# Side-chain replacements in a minibinder against a bacterial histidine triad nucleotide-binding protein

The surface covered by the binder on this bacterial histidine triad nucleotide-binding protein consisted mostly of loops and short helical stretches, where hydrophobic side chains lay among charged and polar ones. The binder was a helical miniprotein of 81 residues.

Target sequence: MPEDCLFCRIVAGEVPADVVHESGTAVAFRDANPQAPVHVLVVPRRHEPDLATLTRADADAASGVLRAIADVAEAEGVAGGYRIVLNTGASAGQSVFHVHAHVLGGRDLAWPPG

Starting binder: SALAELTAAADKELKKAFDFYRPKIKKAKNKKPMKKKAREIFMLYLQYFLNSQQAKLFSKKELEQIAKDKTAAMDKFLKEQ

A model of the two together, with the target as the first chain:
Amino acid sequence: MPEDCLFCRIVAGEVPADVVHESGTAVAFRDANPQAPVHVLVVPRRHEPDLATLTRADADAASGVLRAIADVAEAEGVAGGYRIVLNTGASAGQSVFHVHAHVLGGRDLAWPPG
Amino acid sequence: SALAELTAAADKELKKAFDFYRPKIKKAKNKKPMKKKAREIFMLYLQYFLNSQQAKLFSKKELEQIAKDKTAAMDKFLKEQ
Repeated sequence: MPEDCLFCRIVAGEVPADVVHESGTAVAFRDANPQAPVHVLVVPRRHEPDLATLTRADADAASGVLRAIADVAEAEGVAGGYRIVLNTGASAGQSVFHVHAHVLGGRDLAWPPG
Repeated sequence: SALAELTAAADKELKKAFDFYRPKIKKAKNKKPMKKKAREIFMLYLQYFLNSQQAKLFSKKELEQIAKDKTAAMDKFLKEQ
């Protein structure tokens, strides 16, 4: 487990986070600076830098993230309309290189996405 | 302002981290390793906020000043423990 990863530290319970869901494969916690009324980050417990690496290394962990996203959307009351964003690479806005999915909901979400 | 909002969010998260580590440091048999771990965690929080999408709206000078101020706040907190 990389020592310089904030999300690994959250998964390990070494850093306070507003955890709203957890399973054997994933942890979900509220974004500290929410961009929508519902803004939850869903991360695999396993540290991998991006989705491609995660899916190659551990398909069950990748599936676990998707299941956690659906569970979070239901629990947060946004199952009828939400957006999932996984930023990959710095040019796409990734600032922590541990896979994390943004779950955004609770308001109208504009198109185009970026 | 957007800078004030980012600064306030950073302060709020740092305060949570301070409150999380305060009892751990107090209970520690040897405070020095616990303070070192706490500072490493505080720096990770700070880097997270400085690398956020919202931070991209600000100049390098503005971000350096925030980093300086928050690092000083971290060091003050740890000294007081």

All structures and binding outcomes here came from computation, not experiment. Each trial modified the reference, meaning the best design so far, and was compared with it.

## Trial 1: I41A

Ile41, in the binder's second helix, rested against target Arg9 and Val15. In the I41A variant, predicted binding was stronger, and it became the reference. Alanine only grazed that patch, while binder Tyr21 gained contact with target Pro16. The smaller side chain may have let the binder settle differently.

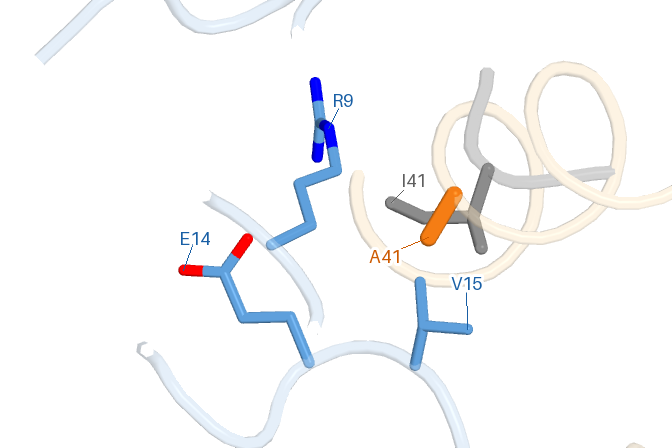
I41A beside target Arg9, Glu14 and Val15, with the old side chain gray, the new one orange and target residues blue. Here and below, any dashes link polar atoms that lie close in one sampled model; the text follows the consensus of the predictions, so the two can differ.

## Trial 2: Y48R

Binder Tyr48, further along helix 2, lay against target Leu6 and Val96. Y48R seemed to hurt modelled binding badly. The variant could not be placed reliably on the target, perhaps because a charged side chain suited these hydrophobic neighbours poorly.

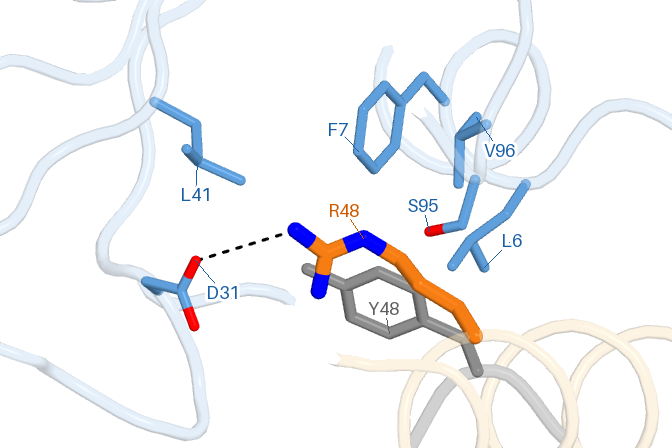
Y48R with target Leu6, Phe7, Asp31 and Val96.

## Trial 3: F20W

Phe20, in binder helix 1, covered target Glu14, Val15 and Pro16. F20W weakened the predicted interaction. Tryptophan kept those partners and added target Gly13, so lost contacts were not the explanation; its larger ring may have fitted the loop less comfortably.

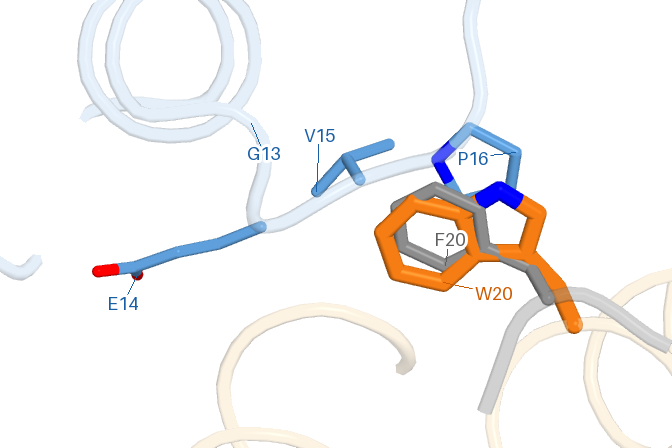
F20W with target Gly13, Glu14, Val15 and Pro16.

## Trial 4: L44H

Binder Leu44, in helix 2, touched target Asp4 and Arg9. Computed binding with L44H worsened. Histidine also reached target Cys5 and Leu6 and hydrogen-bonded to Arg9, but binder Glu40 lost its salt bridge to that arginine, possibly a poor exchange.

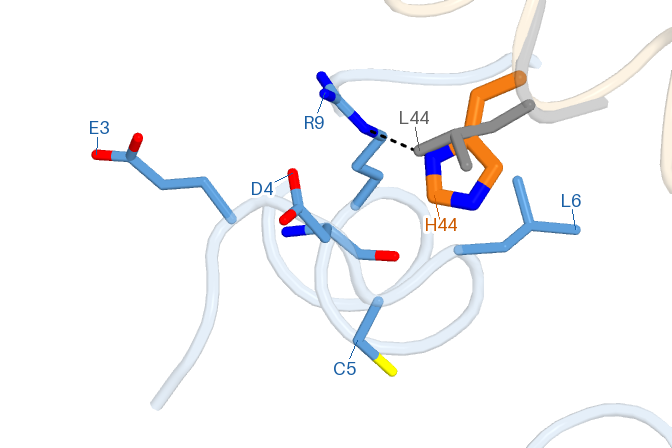
L44H with target Asp4, Cys5, Leu6 and Arg9.

## Trial 5: Y45I

Binder Tyr45, in helix 2, sat against target Leu6 and Val15. Relative to the reference, Y45I made the predicted interaction stronger, and it was carried forward with I41A. Isoleucine kept only Val15, while binder Glu13 gained target Ala32 and binder Leu44 gained target Cys5. A compact, branched hydrophobe probably fitted here better than a long aromatic side chain.

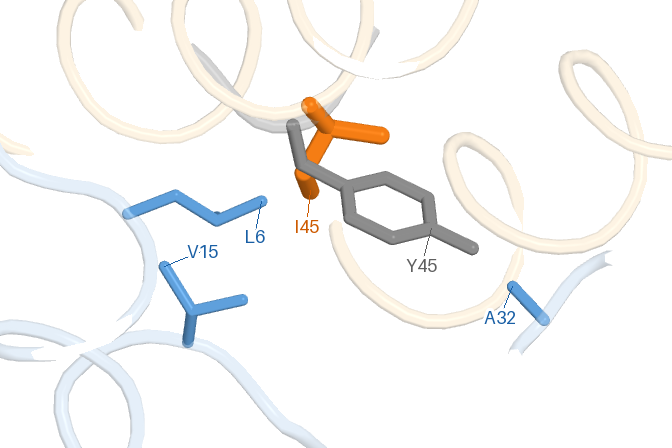
Y45I with target Leu6, Val15 and Ala32.

## Trial 6: L6F/Y48F

The binder's own Leu6, in helix 1, brushed target Asn33. Binder Tyr48 contacted target Leu6 and Val96 and now hydrogen-bonded to Asp31. With L6F/Y48F in place, the target was predicted to be engaged less well. Binder Phe6 made no lasting contact, and Phe48 kept the hydrophobic partners without the hydrogen bond. The missing hydroxyl was a plausible cause, though neither replacement was tested alone.

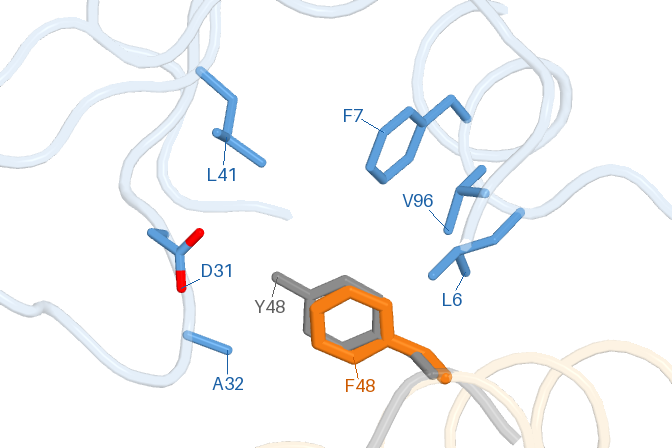
Y48F with target Leu6, Asp31 and Val96.

## Trial 7: L44I

Binder Leu44 now touched target Asp4, Cys5, Leu6 and Arg9. In the L44I variant, modelled binding was weaker than in the reference. Isoleucine kept all but Cys5. Because it matches leucine in size but branches nearer the backbone, shape appeared to matter as well as hydrophobicity.

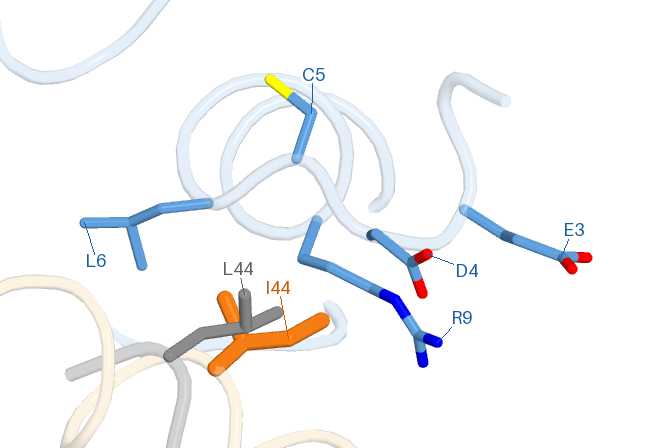
L44I with target Asp4, Cys5, Leu6 and Arg9.

## Trial 8: L44Y/K56W

Binder Leu44 occupied that same patch, while Lys56, in helix 3, skimmed target Ala90. L44Y/K56W appeared to hurt predicted binding severely. Both new residues kept the old partners, but binder Phe20 and Lys37 stopped nestling against target Glu14. The added bulk may have displaced the binder, with each replacement's share unknown.

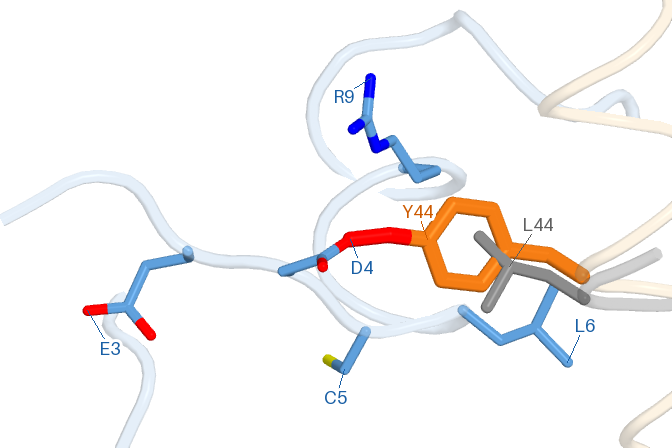
L44Y with target Asp4, Cys5, Leu6 and Arg9.

## Trial 9: K37N

Binder Lys37, in helix 2, lay along target Glu14 and formed a salt bridge with it. K37N greatly weakened the computed interaction. No dependable binding arrangement emerged. Asparagine, short and neutral, presumably could supply neither lysine's reach nor its charge.

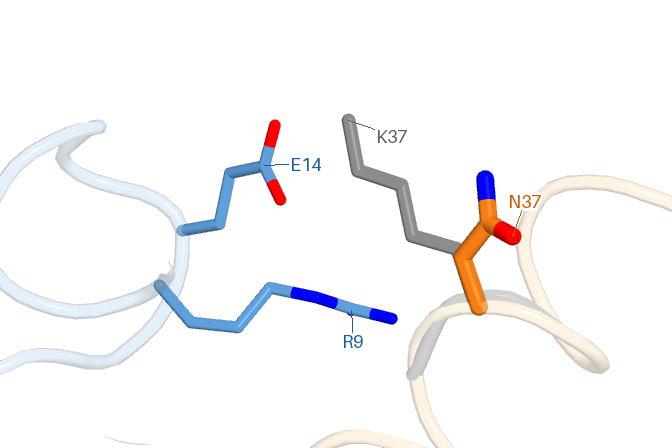
K37N laid onto the reference's pose, with target Arg9 and Glu14.

## Trial 10: Y48R

In a reference now carrying Ile45, binder Tyr48 touched target Leu6 and Val96 and hydrogen-bonded to Asp31. Predicted binding with Y48R worsened sharply. Arginine formed a salt bridge with Asp31 and contacted target Leu6 and Phe7, but lost Val96. The charge pair apparently could not compensate for the aromatic ring.

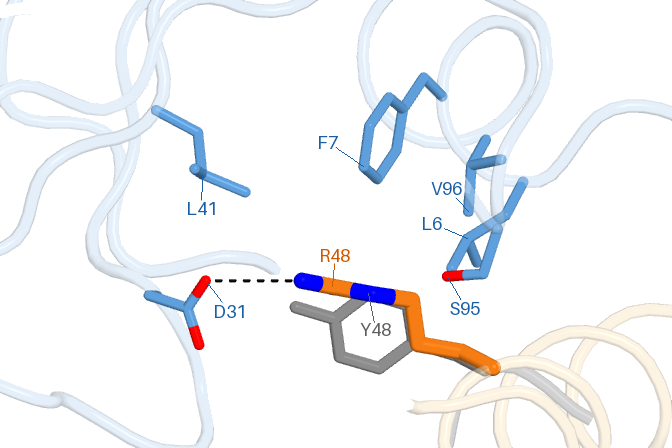
Y48R with target Leu6, Phe7, Asp31 and Val96.

## Trial 11: F20M/P33K

Binder Phe20 rested on target Glu14 and Pro16, whereas Pro33, in binder helix 2, had no stable partner. F20M/P33K made the modelled interaction neither clearly stronger nor weaker, so the reference stayed. Methionine covered target Glu14 through Pro16, and the new lysine remained unengaged. A flexible hydrophobe seemed able to stand in for the ring.

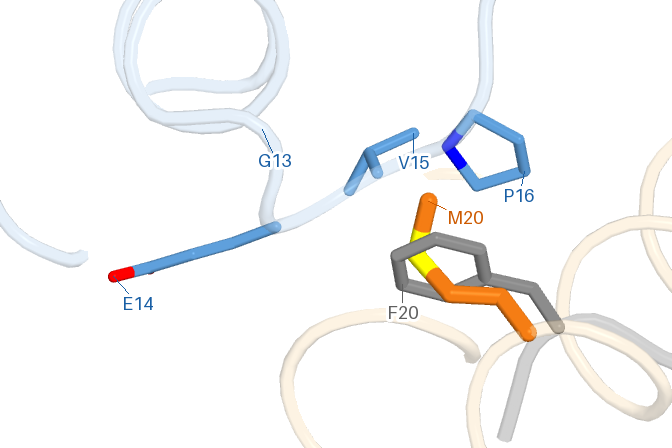
F20M with target Glu14, Val15 and Pro16.

## Trial 12: L44T

Binder Leu44 spanned target Asp4, Cys5, Leu6 and Arg9. With L44T in place, predicted engagement was poorer. Threonine hydrogen-bonded to Arg9 but gave up Asp4 and Cys5, and binder Lys37 lost its salt bridge to target Glu14. As with histidine, a polar bond seemed no substitute for leucine's fit.

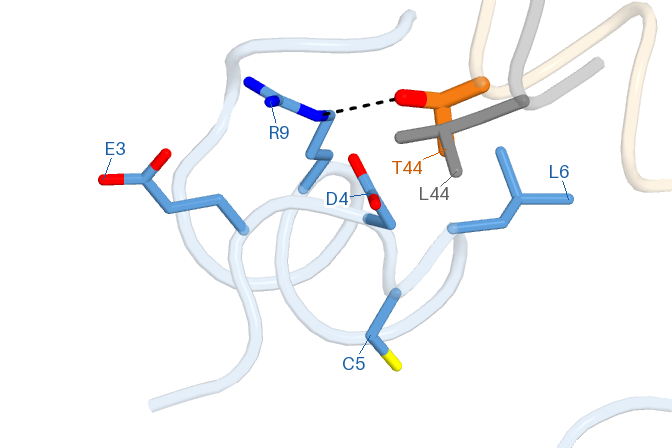
L44T with target Asp4, Cys5, Leu6 and Arg9.

## Trial 13: N51T

Binder Asn51, late in helix 2, only just reached target Ser95. In the N51T variant, computed binding was about as strong as in the reference, which was retained. Threonine's contact was equally faint, suggesting that this position contributed little.

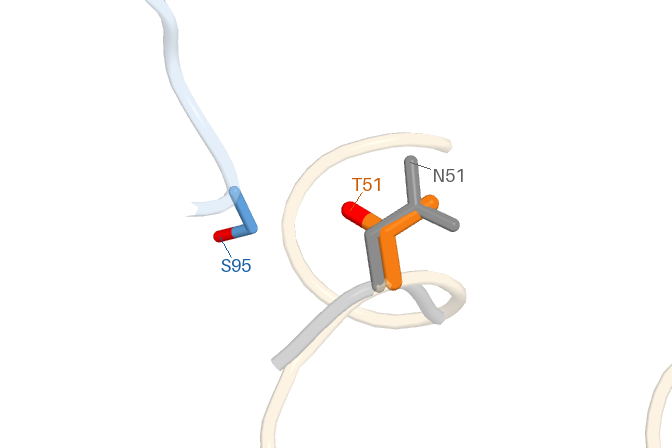
N51T with target Ser95.

## Trial 14: E13A/A41I

Binder Glu13, in helix 1, leaned on target Ala32, and binder Ala41 grazed target Arg9, Glu14 and Val15. E13A/A41I seemed to help predicted binding, and this variant became the reference. The restored Ile41 pressed against Arg9 and Val15, Ala13 scarcely met Ala32, and binder Ala9 gained target Asn33.

Removing a negative charge near target Asp31 may have helped, or isoleucine may have fitted better once the bulky binder Tyr45, a helical turn away, was gone. The paired change could not separate these explanations.

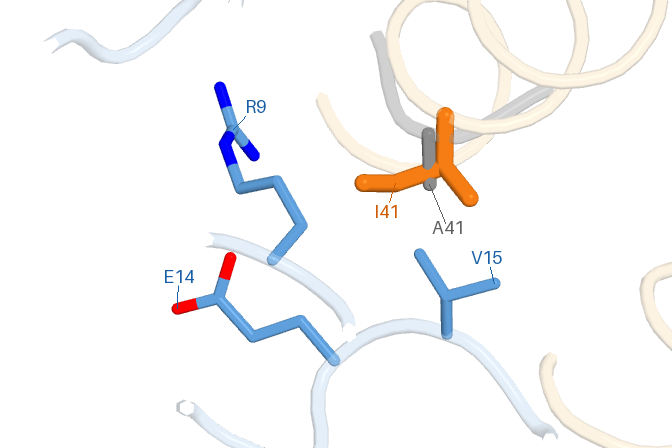
A41I with target Arg9, Glu14 and Val15.

## Trial 15: Q54L

Binder Gln54, in helix 3, lay against target Gln35. Q54L weakened the modelled interaction. Leucine found no steady partner, and the binder also lost contacts with target Asn33 and Gly93 and the hydrogen bond to Asp31. This polar edge probably suited an amide better than a hydrocarbon.

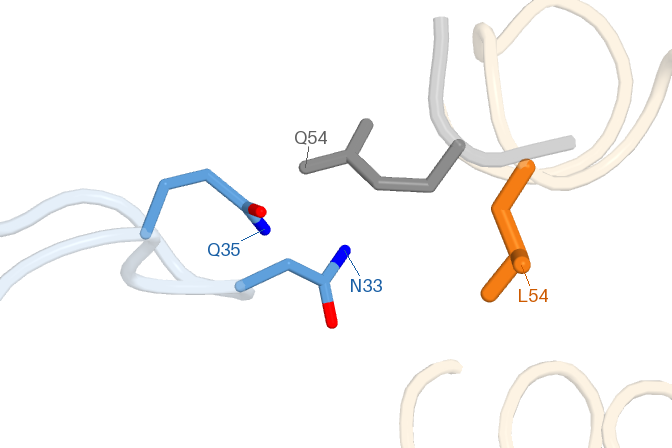
Q54L with target Asn33 and Gln35.

## Trial 16: K16W/Q54H

Binder Lys16, in helix 1, lightly touched target Pro16, while binder Gln54 met target Gln35. Predicted binding with K16W/Q54H declined. Tryptophan spread over target Pro16, Ala17 and Asp18, and histidine hydrogen-bonded to target Asn33 and Gln35. However, binder Ala9 lost Asn33 and Tyr48 lost its bond to target Asp31, which may have outweighed the pair's gains.

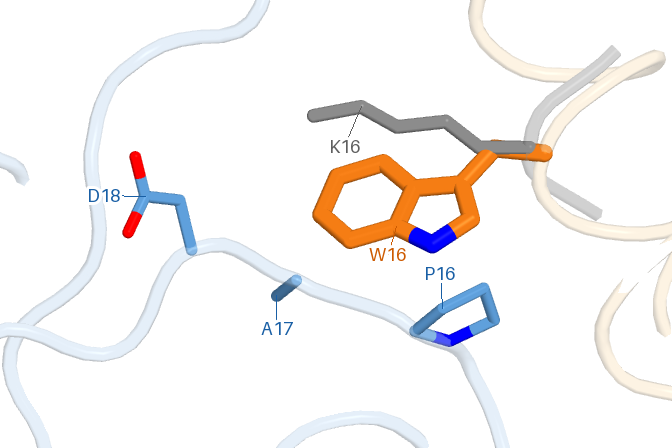
K16W with target Pro16, Ala17 and Asp18.

## Trial 17: A17Q/I45L

The binder's Ala17, in helix 1, sat on target Pro16, and its Ile45 on target Val15. Relative to the reference, A17Q/I45L made the computed interaction weaker. Glutamine only brushed Val15 and Pro16, and leucine exchanged Val15 for target Leu6. Either change could have loosened the fit against that loop.

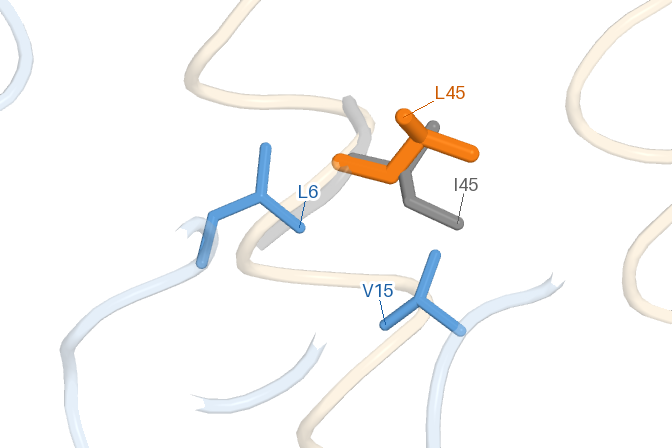
I45L with target Leu6 and Val15.

## Trial 18: I45K

Binder Ile45 had target Val15 as its partner. With I45K in place, the target was predicted to be engaged far less well. Lysine reached both Val15 and target Leu6, but probably paid heavily for bringing an unpaired charge between hydrophobic side chains.

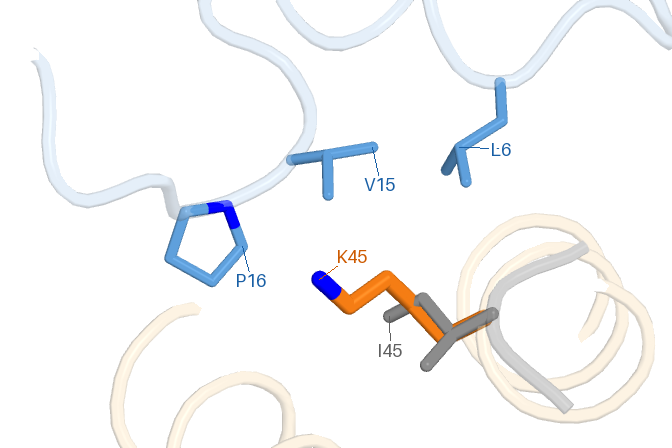
I45K with target Leu6, Val15 and Pro16.

## Trial 19: A17I/I41D

Binder Ala17 touched target Pro16, and binder Ile41 touched target Arg9 and Val15. In the A17I/I41D variant, modelled binding was much weaker. Ile17 kept Pro16, while Asp41 formed a salt bridge with Arg9 and still contacted Val15. Shielding a carboxylate from water beside valine may have been costly, though crowding at position 17 could also have contributed.

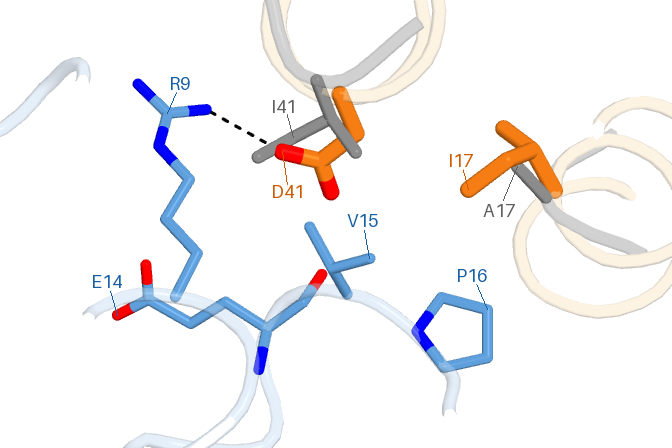
I41D and A17I with target Arg9, Glu14, Val15 and Pro16.

## The final design

The best design came from trial 14 and was predicted to bind far better than the start, in a confidently modelled complex. It carried E13A/Y45I, position 41 having returned to isoleucine.

Final binder: SALAELTAAADKALKKAFDFYRPKIKKAKNKKPMKKKAREIFMLILQYFLNSQQAKLFSKKELEQIAKDKTAAMDKFLKEQ

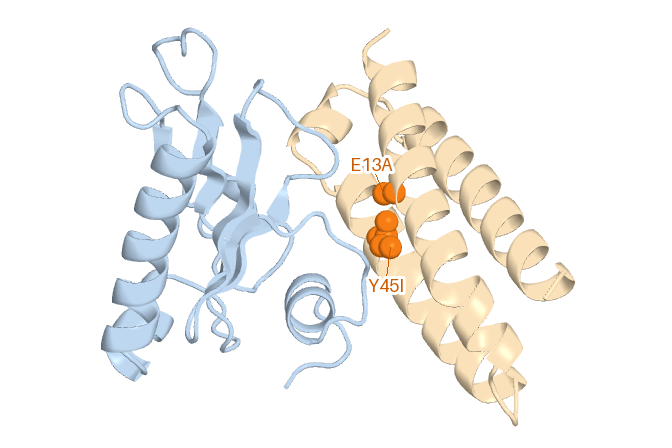
The final complex, with the target pale blue, the binder pale orange and the side chains from E13A/Y45I as orange spheres.

## What this target wants from a binder

The predictions favored a hydrophobic face on binder helix 2 over target Leu6, Val15 and Val96. That meant leucine at 44, isoleucine at 45 and tyrosine at 48, whose hydroxyl could reach target Asp31. Position 41 accepted alanine or isoleucine, with the preference possibly depending on its neighbours. Alongside this face, binder Lys37 paired with target Glu14, and binder Glu40, never itself replaced, paired with target Arg9.

Elsewhere on the binder, the predictions favored phenylalanine or perhaps methionine at 20, glutamine at 54 and, judging only from paired replacements, alanine at 13 and 17. They argued against losing Lys37, enlarging position 20, reshaping position 44, or placing charge at 45, 48 and probably 41, even where that charge formed a new salt bridge.